The binder covers a surface of helices and loops, with a few strand residues, on an actinomycete deazaflavin-dependent nitroreductase. Aromatic side chains lie among acidic and basic ones there. The binder is a helical miniprotein of 63 residues. All structures here are models, and every effect on binding is an estimate that no experiment has checked.

Target: MTTLFEDEHVRRYEETDGEVGEGWENAPTTLILTTTGRRTGAARKRALVYQDYDGAYVVVASRGGADRHPDWYFNLLADPDALVQVMADKFPVRARTADGAERAALWAKMTAAWPDYEEYQSRTQRQIPVVVLERV

Starting binder, the first running best: QPIPSPEEFAEKYNPKSFDELKAIVEKLAEGRPDLTPDDTGHLILYYYVYLMEQMRKKKRRRQ

The two are predicted to dock like this:
Amino acid sequence: MTTLFEDEHVRRYEETDGEVGEGWENAPTTLILTTTGRRTGAARKRALVYQDYDGAYVVVASRGGADRHPDWYFNLLADPDALVQVMADKFPVRARTADGAERAALWAKMTAAWPDYEEYQSRTQRQIPVVVLERV
Amino acid sequence: QPIPSPEEFAEKYNPKSFDELKAIVEKLAEGRPDLTPDDTGHLILYYYVYLMEQMRKKKRRRQ
């Protein structure tokens, strides 16, 4: 069920060069992240809420507060080189997990964009990763 | 109750803002205990991109 929703989001975003991700006030902005599947080597695409951060892009590995990280995060741990699409622009990135004070600041930034992240964190004992996608 | 298709959702609820869209989906999810918070978040965005696509199509037809 979630895969269908995600796949349709990716399809519509790609078909419109990201224009469907632009619109209503208070709507989150999204990007398409392409990772390398850690088990298969196949490209895996996900639409993610993001925020700009000093020339990089920040995403949250929340999986709605589930106790396991999302597969795309495990994929990035195995291979931090990935592809990002923002609107019509496609470019390579290298992922890193934010820690310490940087993570705290970025968590606040991301919760301002999608307040539900705080509720997700309350549902799990894992510290939800905040991932910085640096354009290469 | 089945999750409406994006077309059914748009016709029935016709939301006019992201906050309205989010509230409607969250209320639908209250009736579906099988939907996780992750499912609900993705469902909100799934309807959102459909609605934006439809608004873009309508705008182009009027021009």

## Step 1: Position 42

What does His42→Gln do in the binder's third helix?

Prediction: It is severely damaging, and the variant cannot be placed reliably. His42 lies against target Thr2, Phe5 and Glu6, hydrogen-bonding to Glu6. Glutamine can also donate hydrogen bonds, so the ring's shape may be what matters.

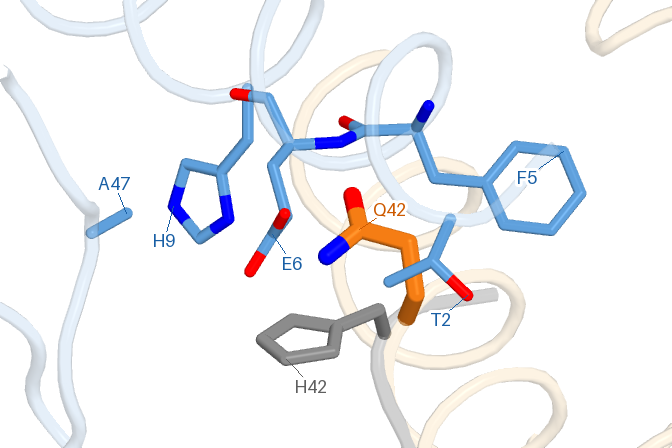
His42→Gln, overlaid on the earlier pose near target Thr2, Phe5 and Glu6, with the old side chain gray, the new orange and the target blue. These views use one predicted model apiece and draw its polar contacts as dashes; only those that persist from model to model count as bonds in the text.

## Step 2: Positions 18 and 53

How do Phe18→Val in the second helix and Glu53→Ala in the third fare together?

Prediction: The pair badly underperforms the running best in silico, with no trustworthy pose. Phe18 nestles among target Trp24, Asn26, Ala27, Pro28 and Trp114, while Glu53 forms a salt bridge with target Arg12. Losing either the ring or the charge could be responsible.

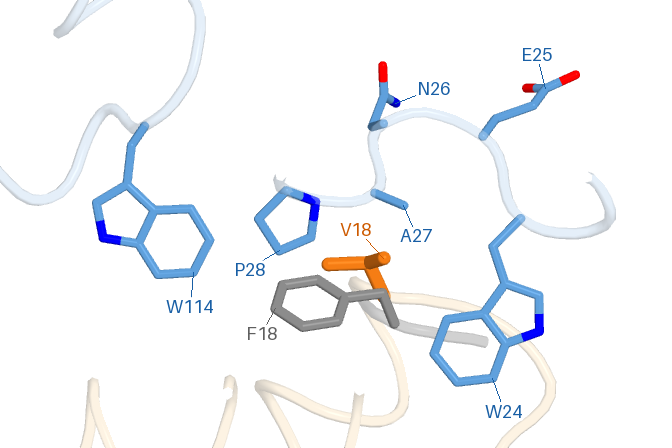
Phe18→Val near target Trp24, Pro28 and Trp114.

## Step 3: Position 22

What follows from Lys22→Met in the second helix?

Prediction: The swap is damaging. Methionine keeps lysine's contact with target Trp114 but gives up its salt bridge to Asp116, suggesting that the charge contributes. Binder Met55 also loses touch with target Trp24.

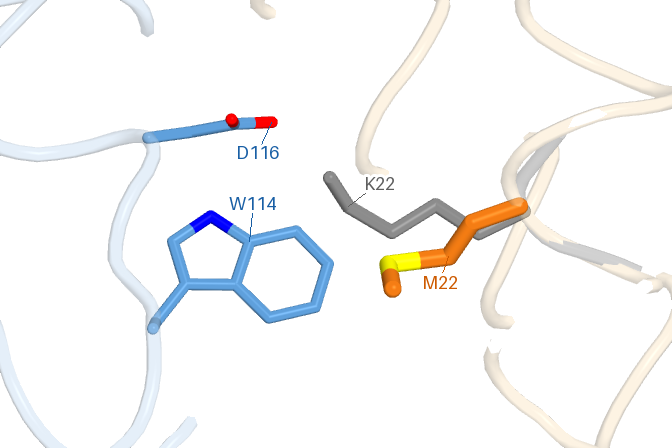
Lys22→Met beside target Trp114 and Asp116.

## Step 4: Position 19

How does Asp19→Glu, in the same helix, compare?

Prediction: It is tolerated, with no real gain. Both acids hydrogen-bond to target Asn26, so the extra length seems to fit, although binder Phe18 slips away from Asn26.

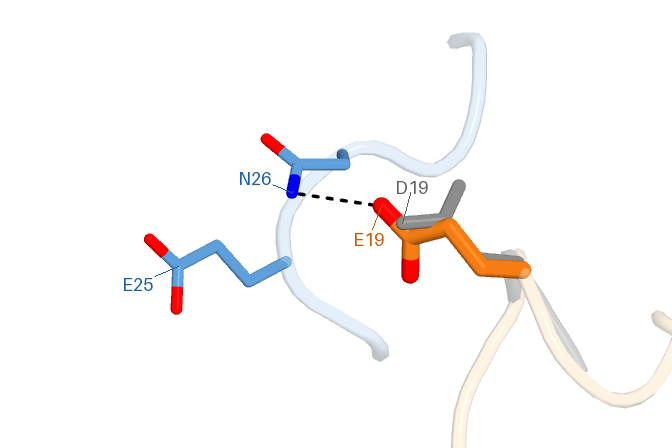
Asp19→Glu near target Glu25 and Asn26.

## Step 5: Position 41

What happens with Gly41→Met in the third helix?

Prediction: This variant outperforms the running best in silico and replaces it. Glycine only grazes target Trp114 and Tyr120, whereas methionine settles against both and reaches target Val49 and Tyr117. Its flexible, nonpolar chain probably fills a vacant aromatic pocket, and it also suits a helix better than glycine does.

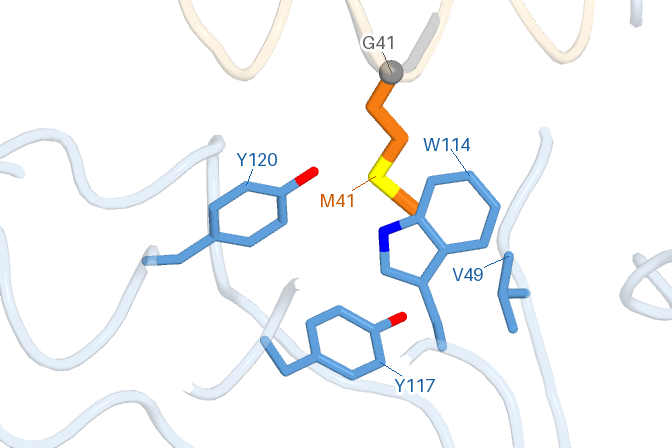
Gly41→Met among target Val49, Trp114, Tyr117 and Tyr120.

## Step 6: Position 18

What does the added hydroxyl of Phe18→Tyr do?

Prediction: It is highly damaging, leaving the binder's placement uncertain. The site that phenylalanine occupies, between target Trp24, Pro28 and Trp114, may offer a hydroxyl neither room nor a partner. Together with the valine variant, this hints at a close fit.

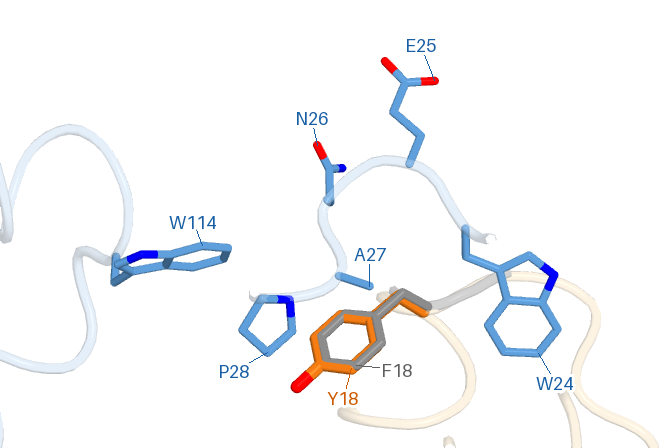
Phe18→Tyr near target Trp24, Pro28 and Trp114.

## Step 7: Positions 48 and 60

What comes of pairing Tyr48→Ala with Arg60→Tyr in the third helix?

Prediction: The pair is tolerated, and the running best stays. Tyr48 rests on target Trp24 and Ala27 and hydrogen-bonds to the Gly23 and Trp24 backbone, while alanine merely brushes Trp24. Position 60 goes from skimming target Glu19 to no lasting contact. New packing by binder Leu45 and Tyr50 may compensate, but other contacts vanish too, and the tie is not clearly explained.

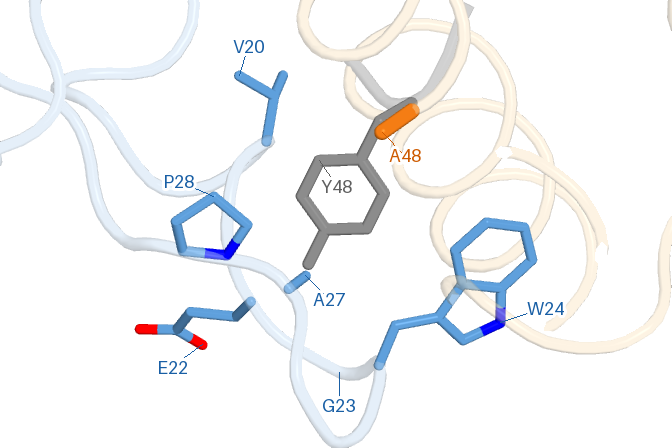
Tyr48→Ala near target Gly23, Trp24 and Ala27.

## Step 8: Position 48

And what about Tyr48→Phe alone?

Prediction: It underperforms in silico. The ring still meets target Trp24 and Ala27 and adds Gly21, but the backbone hydrogen bonds are gone. Since the alanine variant also lacks them, they cannot be indispensable. Perhaps a ring beside polar backbone is costly without its hydroxyl, or Arg60→Tyr masked a loss in that variant.

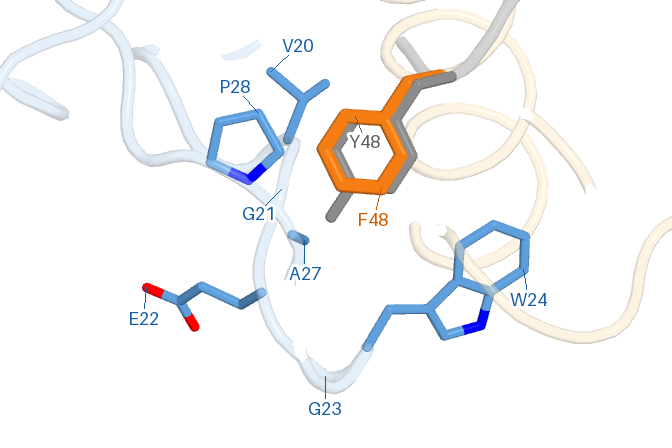
Tyr48→Phe near target Gly21, Trp24 and Ala27.

## Step 9: Position 38

How does Asp38→Glu, early in the third helix, turn out?

Prediction: The longer acid is damaging. Aspartate touches target Arg63 and sits near the like-charged Glu6, while glutamate keeps the Arg63 contact and adds a salt bridge to it. That looks favorable, so the contacts do not account for the result.

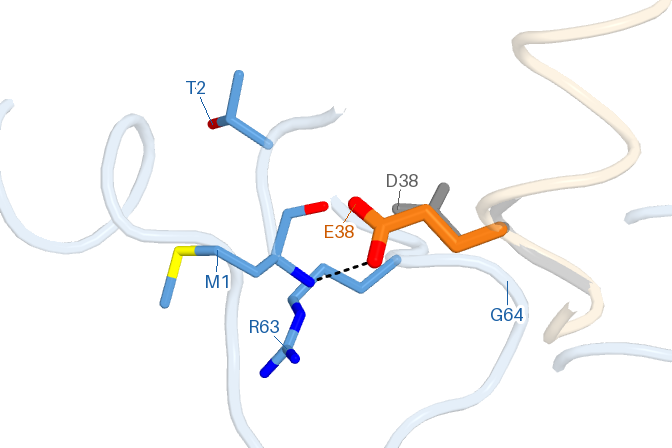
Asp38→Glu beside target Arg63 and Gly64.

## Step 10: Position 26

What is the effect of Glu26→Leu in the second helix?

Prediction: The swap is neutral. Glutamate lies close to target Asp116, and leucine removes that like-charge pairing without forming a stable contact of its own. Any repulsion appears to cost little.

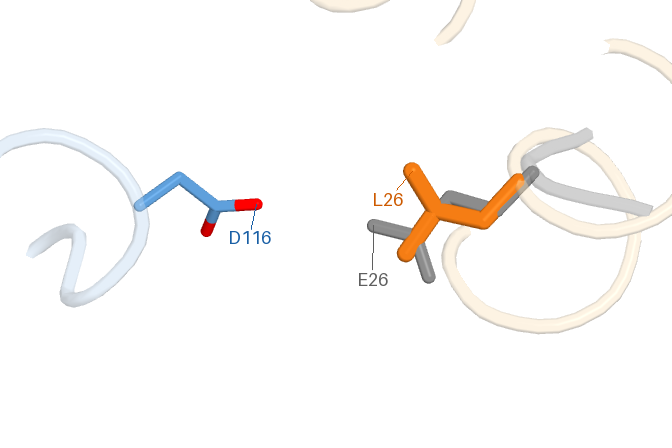
Glu26→Leu near target Asp116.

## Step 11: Position 26

What if the charge is reversed, with Glu26→Lys?

Prediction: This is tolerated, and the running best keeps Glu26. Lysine turns the like-charge pairing into a salt bridge with target Asp116, yet acidic, nonpolar and basic residues all fare alike here. Surrounding water may screen the charges.

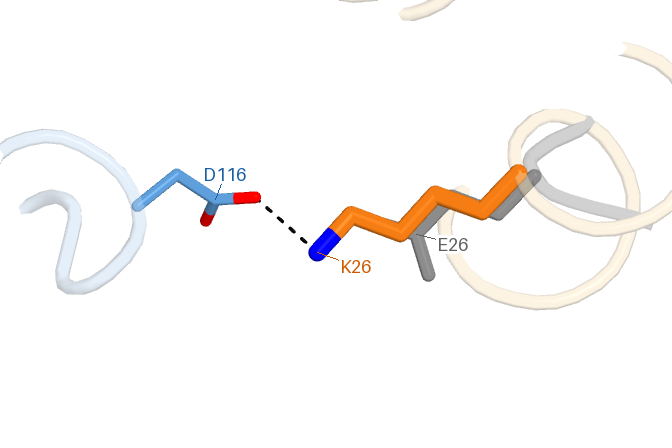
Glu26→Lys near target Asp116.

## Step 12: Positions 21 and 43

How do Leu21→Met in the second helix and Leu43→Ile in the third compare?

Prediction: They perform level with the running best in silico and are not kept. Methionine has a looser hold on target Trp24 than leucine, and isoleucine preserves the contact with target Phe5. Both positions seem to allow some variation in nonpolar shape.

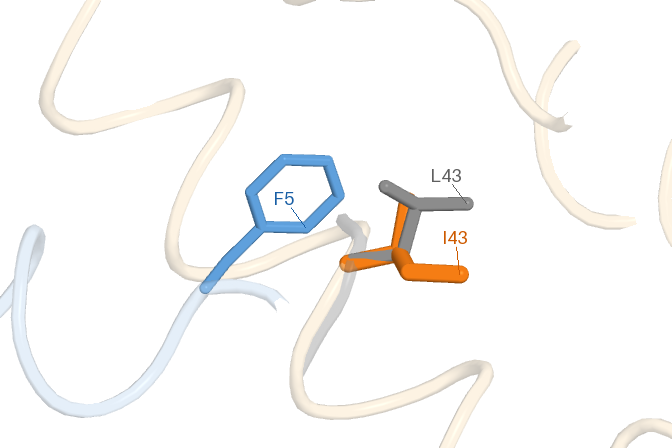
Leu43→Ile beside target Phe5.

## Step 13: Position 39

What does Asp39→Met bring to the third helix?

Prediction: It is advantageous and joins Met41 in the running best. Aspartate hydrogen-bonds to target Thr2, whereas methionine leans on Phe5. Binder Leu45 also gains target Pro28, Thr30 and Val49, while binder Tyr48 loses its bond to target Gly23. Covering an aromatic ring may be worth more than polar bonds to a probably mobile chain end.

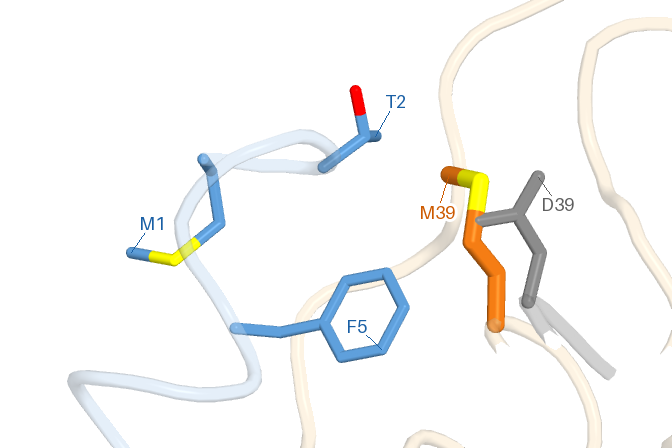
Asp39→Met near target Thr2 and Phe5.

## Step 14: Positions 16 and 46

What results from Lys16→Ile in a loop plus Tyr46→Gln in the third helix?

Prediction: The combination underperforms by a wide margin in silico, and the pose shifts. Tyr46 lies on target Phe5, Glu8 and His9, but glutamine only grazes Ala47. Lys16 hardly reaches target Trp24, whereas isoleucine bonds to it through the backbone and touches Arg12. Binder Met39 also leaves target Phe5. Either swap could drive the rearrangement.

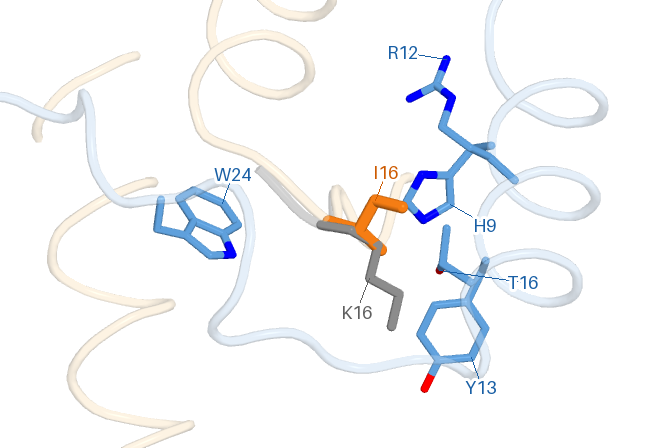
Lys16→Ile near target Arg12 and Trp24, with the old binder overlaid on the new pose.

## Step 15: Positions 6 and 49

How does the binder respond to Pro6→Ala in the first helix with Val49→Arg in the third?

Prediction: The pair outperforms the running best in silico, and both swaps carry forward. Position 6 stays clear of the target before and after. Binder Val49 touches only target His9, but arginine stretches along His9, Arg12, Tyr13 and Gly18, hydrogen-bonding to His9, Thr30 and the Gly18 and Glu19 backbone. Its reach and donor-rich tip offer a plausible explanation, though neither swap is tested alone.

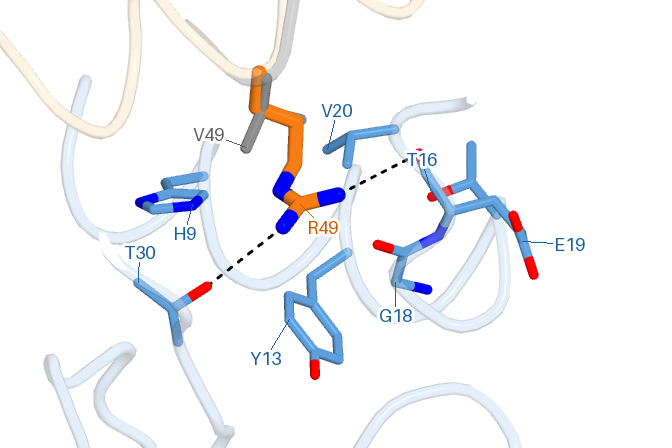
Val49→Arg among target His9, Tyr13, Gly18, Glu19 and Thr30.

## Step 16: Position 38

What does Asp38→Tyr do in the third helix?

Prediction: It is strongly damaging. Tyrosine keeps the contact with target Arg63 and replaces the like-charge pairing with Glu6 with packing and a hydrogen bond. The contacts again fail to explain the loss. As glutamate also underperforms, short aspartate may better suit the start of this helix.

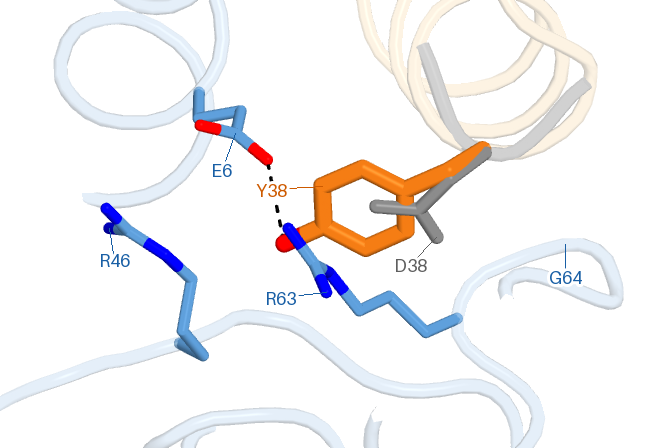
Asp38→Tyr near target Glu6 and Arg63.

## What this target wants

The best design carries Pro6→Ala, Asp39→Met, Gly41→Met and Val49→Arg. It far outperforms the starting binder in silico, with a confidently modeled interface.

Final binder: QPIPSAEEFAEKYNPKSFDELKAIVEKLAEGRPDLTPDMTMHLILYYYRYLMEQMRKKKRRRQ

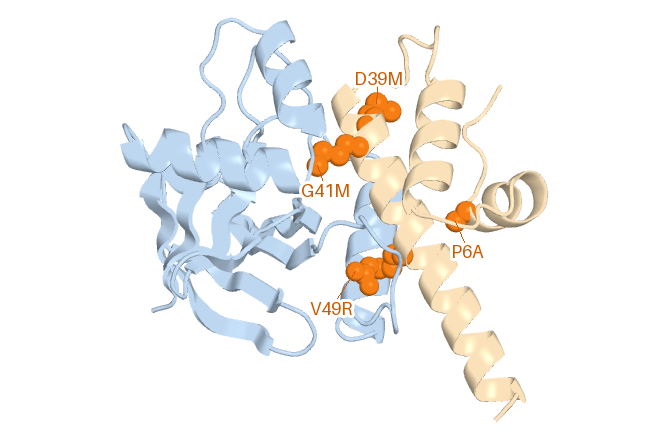
The final complex, with the target pale blue, the binder pale orange and side chains that differ from the start as orange spheres.

The predictions favor nonpolar side chains against the target's aromatic residues: binder Phe18 between Trp24 and Trp114, Met41 against Trp114, Tyr117 and Tyr120, and Met39 on Phe5. They also favor binder His42 beside target Glu6, a positive Lys22 facing Asp116, and a short Asp38 by Arg63.

With less certainty, because they change only in paired swaps, the models support a long hydrogen-bond donor such as arginine at binder position 49, Tyr46 on target Phe5 and His9, and Glu53 opposite target Arg12. Binder position 26 is permissive, and positions 19, 21 and 43 accept conservative swaps.

The models argue against resizing Phe18, enlarging Asp38, neutralizing Lys22, putting glutamine at 42, or removing only the hydroxyl of Tyr48. An added salt bridge alone is no assurance of better predicted binding on this surface.